# Fitting a minibinder to a bacterial PTS EIIA type-4 domain

A surface that mixes nonpolar side chains with amides, a histidine and exposed backbone poses a chemical problem: covering it displaces water from groups that need hydrogen-bond partners as well as from groups that do not. Here such a surface, on a bacterial PTS EIIA type-4 domain-containing protein, was the target for a 94-residue minibinder.

Target sequence: MVRVVVVAHDDLASHFLKSAEELLGTMEGVYARDFTRRQSTGELVDELGKLVDLSGGDDVFILTDFLGGSPCNCACHFIAKNNVWIISGVNLPMLIEIMMKKDKMPPAELCEVVIKAARDSIADVCAKFLEGVGARADETKGAS

Starting binder: FVTLEEAKDPELAQDINIARLAAMGIVPDADPDEDLFVAVKELPDGGLLLKVEINHGGFDRTYISEIYNSIDFKEAMRKIANDYEEHEAELANQ

A model of the two together, with the target as the first chain:
Amino acid sequence: MVRVVVVAHDDLASHFLKSAEELLGTMEGVYARDFTRRQSTGELVDELGKLVDLSGGDDVFILTDFLGGSPCNCACHFIAKNNVWIISGVNLPMLIEIMMKKDKMPPAELCEVVIKAARDSIADVCAKFLEGVGARADETKGAS
Amino acid sequence: FVTLEEAKDPELAQDINIARLAAMGIVPDADPDEDLFVAVKELPDGGLLLKVEINHGGFDRTYISEIYNSIDFKEAMRKIANDYEEHEAELANQ
Repeated sequence: MVRVVVVAHDDLASHFLKSAEELLGTMEGVYARDFTRRQSTGELVDELGKLVDLSGGDDVFILTDFLGGSPCNCACHFIAKNNVWIISGVNLPMLIEIMMKKDKMPPAELCEVVIKAARDSIADVCAKFLEGVGARADETKGAS
Repeated sequence: FVTLEEAKDPELAQDINIARLAAMGIVPDADPDEDLFVAVKELPDGGLLLKVEINHGGFDRTYISEIYNSIDFKEAMRKIANDYEEHEAELANQ
């Protein structure tokens, strides 16, 4: 079973899981690790290592808040493990997508699908509307 | 080759830093500033030439890998990790 670990500053990871659980119901194989100011990066690396080791060779997806932050840097210690996958920039659509699809495809494909879902959820809402207006305007232009 | 300190492009600096962090995970007892050297060279076709040197505990190796995607990078780091694990296993048998 694929395992999902959300790692983020403060209580963000815990609240991502809470929000996703309200939308999806009970979730299995998902864990949160909150990185607070009272914790060293070495301690976080040790905690992540334990989660990776306990997977028993099952794939582990580590979802972090942003590139260059301590959660992401700590996760990068595990890049060389065959069964570890790291995605930064977690949002709720990313977490929902991975929880729905994590045991339905190979991990490399899952990684691509989840990143696409996360990126596709980010939009300039007004620009989406203007794309439709521009297309319609072009269609009517030649009437004169 | 460009090191982290020399990198002027933030994305290139991030790539070097990620590779350095991966090496730190492979050799956790190494001094990241004295035992590890990580640098990249941009290739004309958009790839990276990744250089990783490790000099720690009798493990003295230089790795140069062509990186075009995440699979290439993961395989490059995995090769280093496997070699280091073998080195440690041989020392434990002495």

All structures and binding outcomes below were predicted by computation, and none was measured.

Initially, the binder's first helix laid I18, L21, A22, M24 and I26 across target residues N73, C76, H77, I79 and A80. Its second helix brought F73, K74, M77 and R78 against the target stretch from I79 to V84. Each round was compared with the working design, the best sequence up to that point.

## Round 1: M24L/I26N

The paired substitutions M24L/I26N, in the first helix, were predicted to impair binding severely. M24 had rested against target H77 and I26 against target A80, but the variant could not be placed reliably on the target. Lost nonpolar contact is a possible cause, although this round could not separate the two changes. The starting sequence remained the working design.

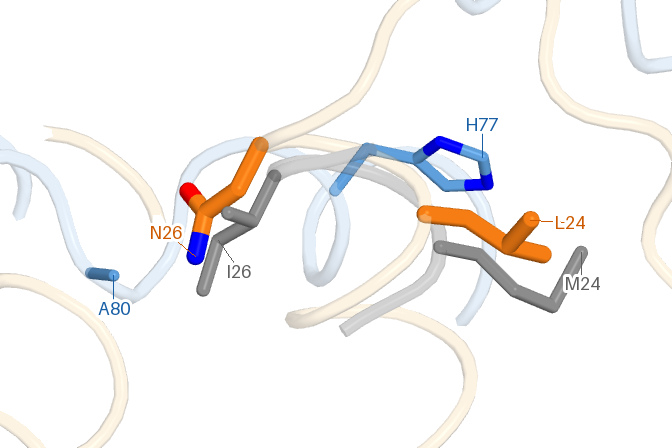
M24L/I26N beside target H77 and A80, with old side chains in gray, new ones in orange and target residues in blue. Dashes in these pictures mark polar contacts in a single prediction; the text goes by what most predictions agree on, which may be fewer bonds.

## Round 2: K41E

K41E, in the binder's first strand, gave a predicted gain and was carried forward. Neither lysine nor glutamate made a persistent target contact. Elsewhere, binder R78 gained packing against target A80 and a hydrogen bond to the backbone of target N82. The charge reversal may have acted indirectly, but the contacts do not show how.

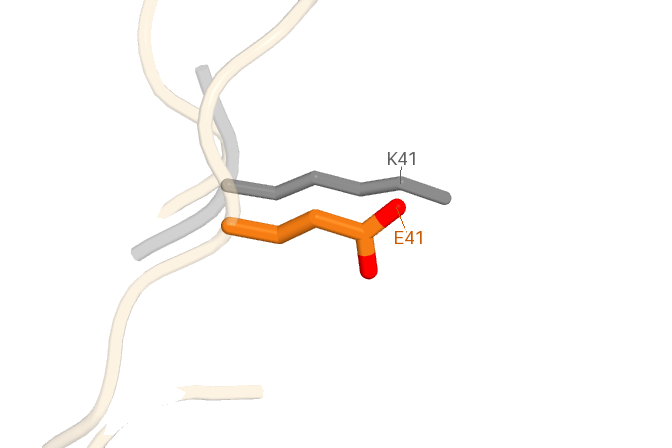
K41E, with no target residue near enough to draw.

## Round 3: M24E

M24E was predicted to improve binding and joined the working design. Methionine had packed against target H77, whereas glutamate only grazed it, so packing does not explain the gain. A carboxylate may suit a partly exposed position near histidine better than a nonpolar chain does.

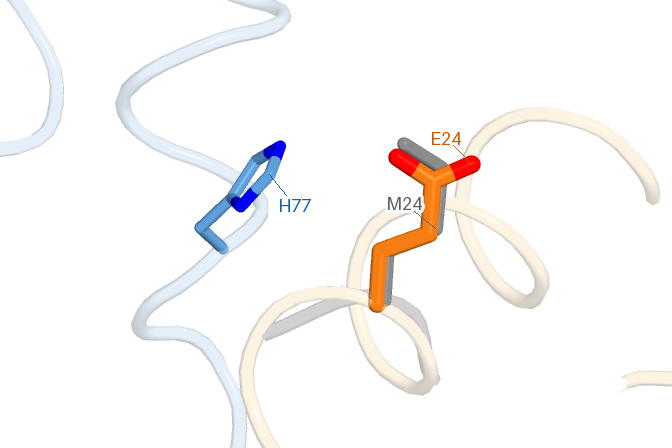
M24E beside target H77.

## Round 4: K74I

In the second helix, K74I produced a large predicted loss and was discarded. Lysine had only brushed target I79, V84 and W85, yet the isoleucine variant had no dependable docking arrangement. Lysine can reach backbone carbonyls and donate hydrogen bonds, as it had to target V84 in the starting complex. A short, branched hydrocarbon cannot, which may account for the loss.

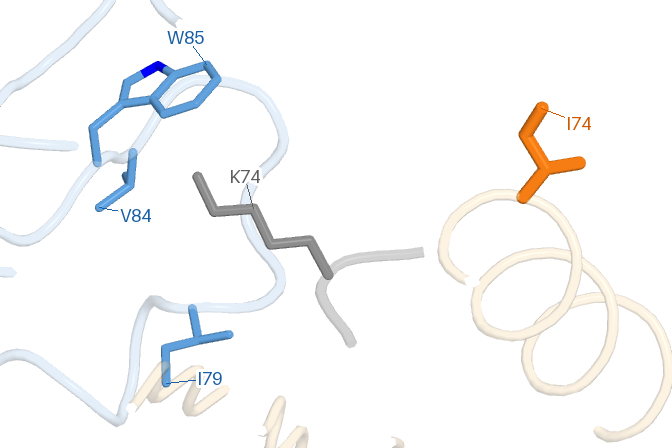
K74I laid onto the earlier design's pose, with target I79, V84 and W85.

## Round 5: A22K

A22K was predicted to impair binding sharply, so alanine stayed. Its methyl group had packed from the first helix against target I79; with lysine, the binder's placement became uncertain. A long, charged side chain probably fitted poorly against this nonpolar patch.

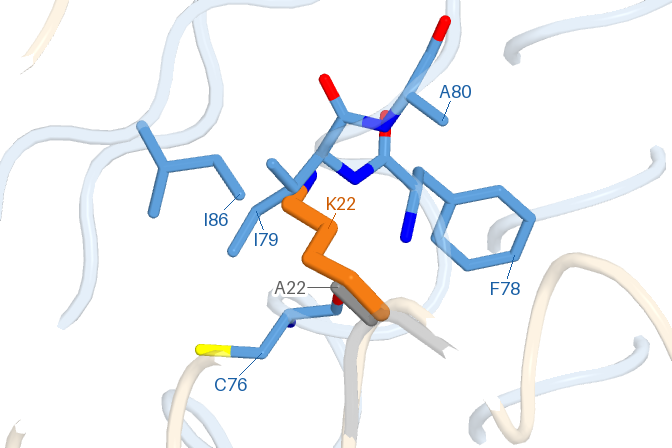
A22K superimposed on the earlier design's pose, with target C76, F78, I79, A80 and I86.

## Round 6: L21N/F73L

L21N/F73L, one substitution in each interface helix, brought a predicted gain, and both were kept. Binder L21 had contacted target N73 and C76, while N21 contacted N73 and H77. At binder position 73, leucine preserved phenylalanine's packing on target I79.

Other binder residues gained contacts: N17 hydrogen-bonded to target N73, K74 bonded to the backbone of target I79, and M77 packed against that isoleucine. The changes may have let the helices settle more favorably, but neither can take the credit alone.

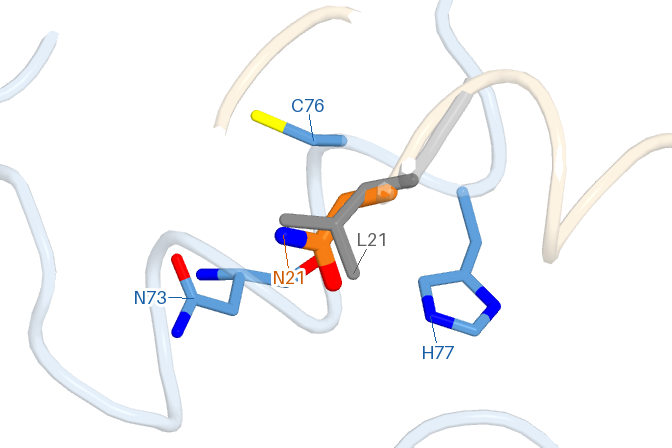
L21N with target N73, C76 and H77.

## Round 7: G25N

A large predicted loss followed G25N, which was rejected. This first-helix glycine had lightly touched target H77, and asparagine left no well-defined complex. There may be little room for a side chain here, or the backbone may need a conformation that glycine adopts more easily.

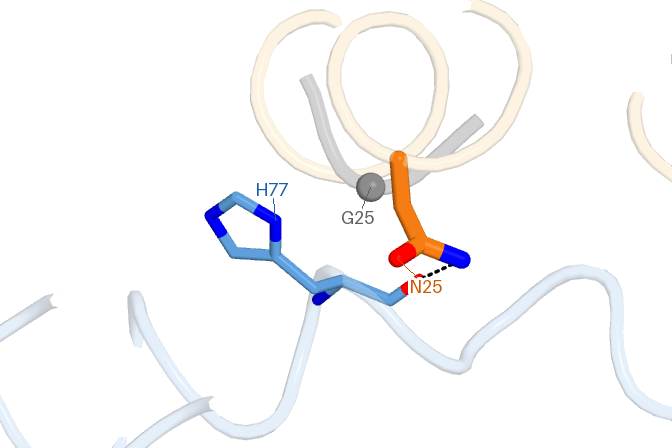
G25N beside target H77.

## Round 8: A23V

A23V left predicted binding essentially unchanged and was not adopted. Neither residue held a target contact. Successive residues in a helix point in different directions, which probably explains why position 23 was tolerant despite its sensitive neighbor at 22.

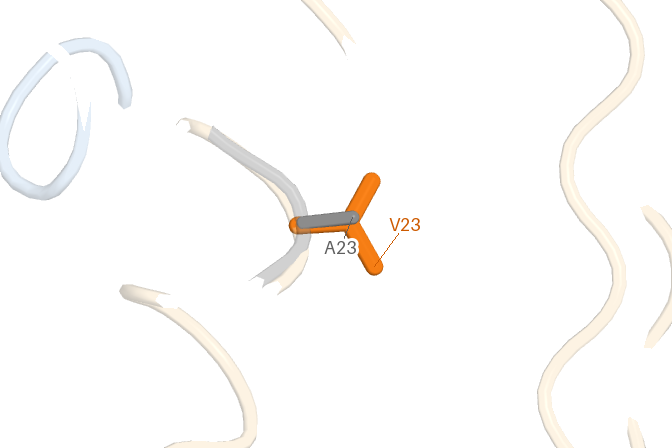
A23V, with no target residue within drawing range.

## Round 9: L4E

L4E made no appreciable difference to predicted binding, and leucine was retained. This binder loop position had no lasting contact with the target in either form, consistent with its tolerance of an added charge.

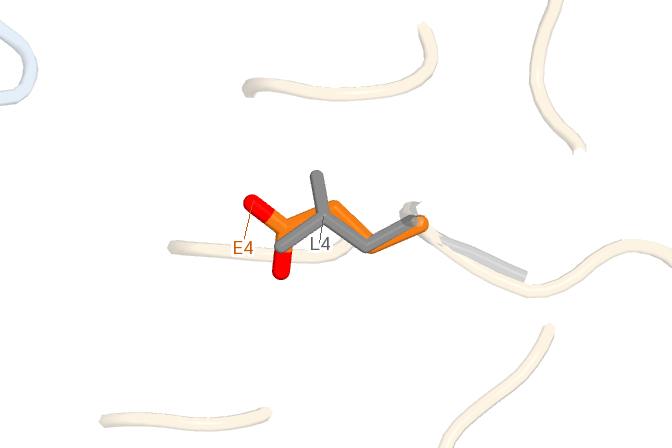
L4E, with no target residue close enough to show.

## Round 10: N21I

N21I was predicted to impair binding greatly and was dropped. Isoleucine kept the contacts with target N73 and H77 and added C76, while binder I71 and K74 gained packing on target W85. However, the hydrogen bond from binder N17 to target N73 disappeared. A small amide at position 21 apparently supported a polar arrangement worth more than the extra packing.

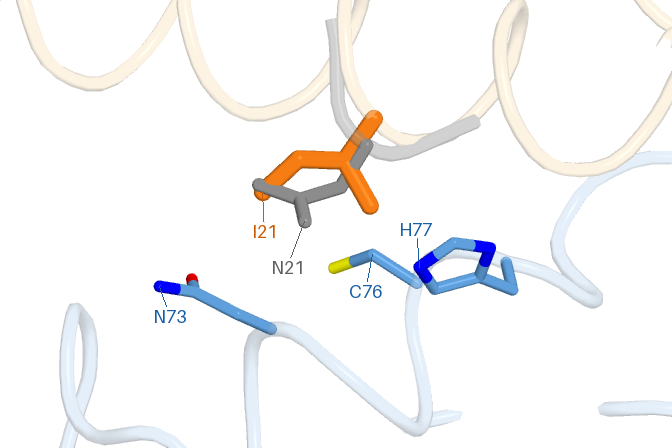
N21I with target N73, C76 and H77.

## Round 11: E11D/A23V

Together, E11D/A23V had a neutral predicted effect, and neither was kept. Both first-helix positions lacked stable target contacts before and after, so shortening the acid and enlarging the alanine presumably left the interface undisturbed.

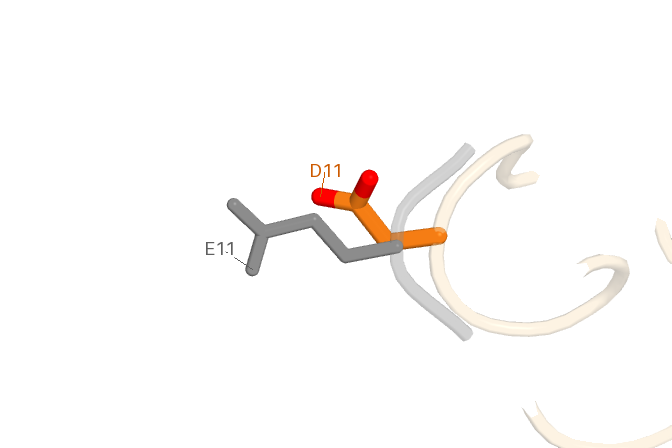
E11D, with no target residue near enough to appear.

## Round 12: N21F/I26Y

N21F/I26Y caused a steep predicted loss and was set aside. N21 had lain against target N73 and H77, and I26 against target A80. With aromatic rings at both positions, no credible binding geometry emerged. Crowding is plausible, although either substitution could have been responsible.

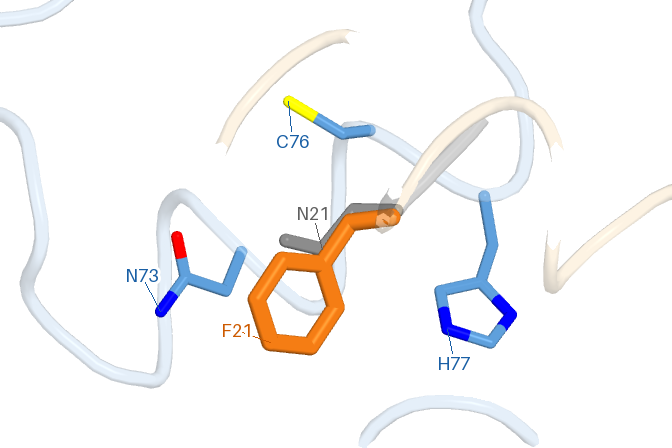
N21F with target N73, C76 and H77.

## Round 13: E11D

On its own, E11D left predicted binding about level, and the working design stood. Both acids carry the same charge and neither engaged the target consistently. With round 8, this indicated that the pair in round 11 had not concealed opposing effects.

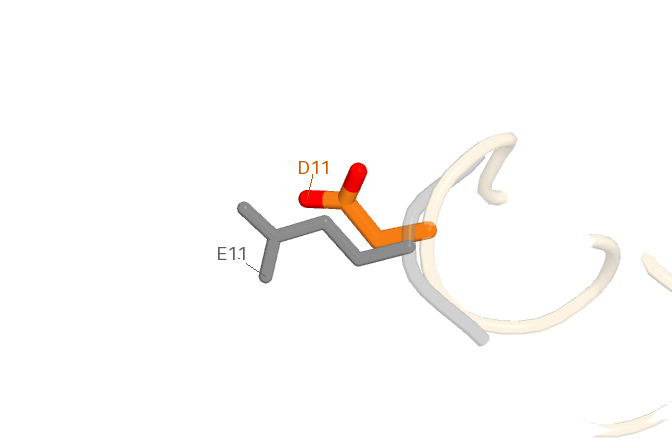
The single substitution E11D, with no target residue in drawing range.

## Round 14: N17D

N17D was predicted to impair binding and was not retained. Asparagine had hydrogen-bonded from the first helix to target N73, which aspartate scarcely reached. The side chains are similar in size, so the likely cause was the added charge or the loss of a hydrogen-bond donor.

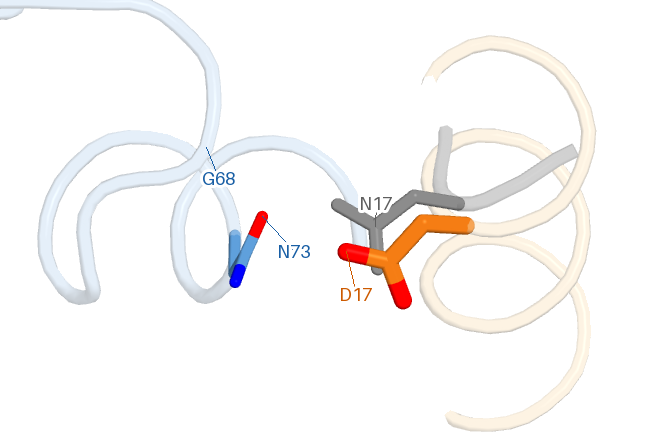
N17D with target G68 and N73.

## Round 15: I26N

I26N alone gave a predicted loss, so isoleucine stayed. Packing on target A80 dwindled to a glancing contact, and binder N21 lost its contact with target H77. A branched nonpolar side chain seemed to help seat this end of the helix. The same effect may have contributed in round 1, although the surrounding sequence differed.

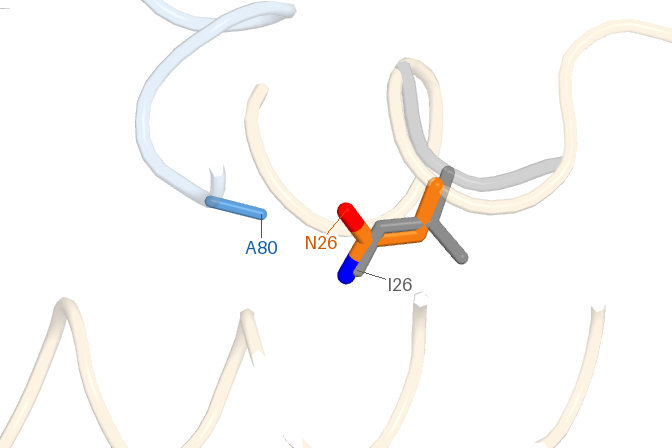
I26N beside target A80.

## Round 16: Q14W/N21Q

The first-helix pair Q14W/N21Q was predicted to impair binding heavily and was rejected. Tryptophan kept Q14's contact with target L67 and added the adjacent loop residue G68. Q21 packed on target N73 and C76 and hydrogen-bonded to H77, where N21 had packed on N73 and H77. These richer contacts do not explain the loss; either larger side chain might have strained the fit.

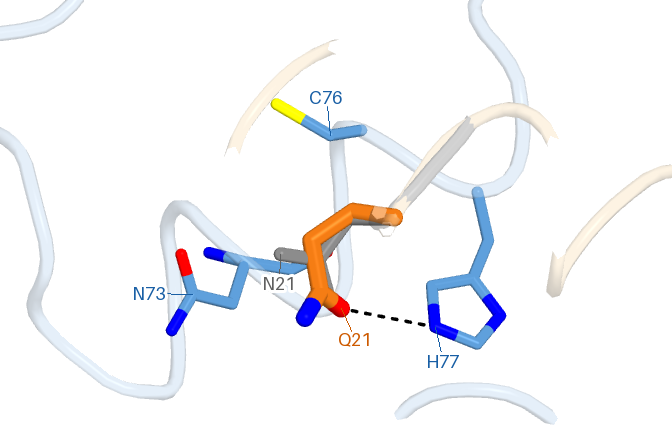
N21Q with target N73, C76 and H77.

## Round 17: Q14L

Predicted binding held steady with Q14L, which was not carried forward. Leucine packed against target L67 just as glutamine had, suggesting that this contact did not depend on the amide.

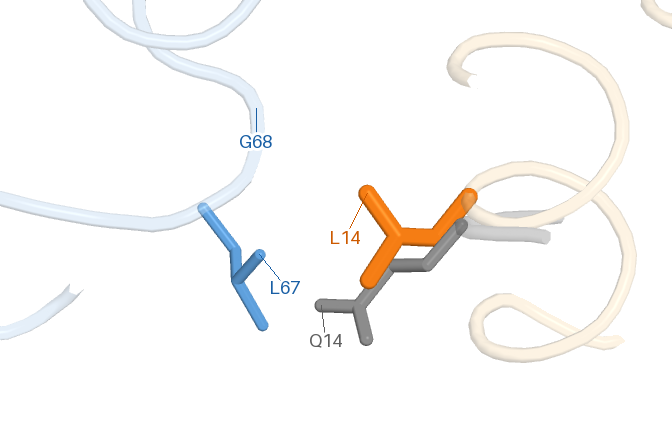
Q14L with target L67 and G68.

## What the target favors

The best design combined L21N/M24E/K41E/F73L, giving a large predicted gain over the start and a confidently modelled interface.

Final binder: FVTLEEAKDPELAQDINIARNAAEGIVPDADPDEDLFVAVEELPDGGLLLKVEINHGGFDRTYISEIYNSIDLKEAMRKIANDYEEHEAELANQ

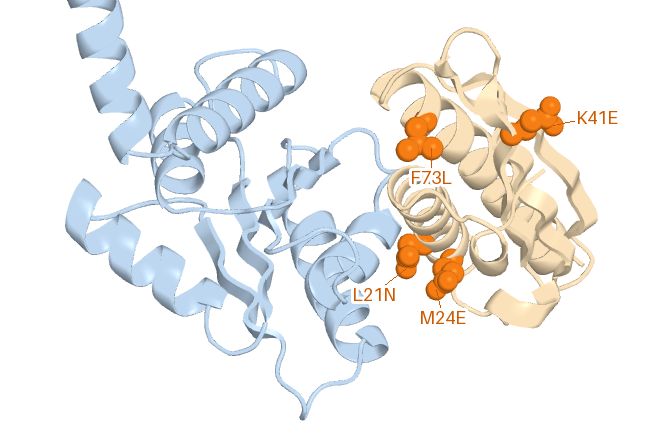
The final complex, with the target in pale blue, the binder in pale orange and side chains that differ from the start as orange spheres.

The predictions favor a nonpolar center, with binder I18 on target C76 and binder A22, I26, L73 and M77 covering target I79 and A80. Beside it, they favor short, neutral amides at binder positions 17 and 21, facing target N73 and H77. On the second helix, the long hydrogen-bond donors K74 and R78 complete the modelled interface, the former reaching the target backbone at I79, K81 and V84 and the latter bonding to target N82.

Glutamate is favored at binder positions 24 and 41, for reasons the contacts leave unclear, while position 14 accepts glutamine or leucine against target L67. On the binder, the predictions argue against lysine at 22, aspartate at 17, asparagine at 25 or 26, and isoleucine at 21 or 74. Pairs that enlarged position 21 along with 14 or 26 also fared badly, and added contacts alone were a poor guide to predicted binding.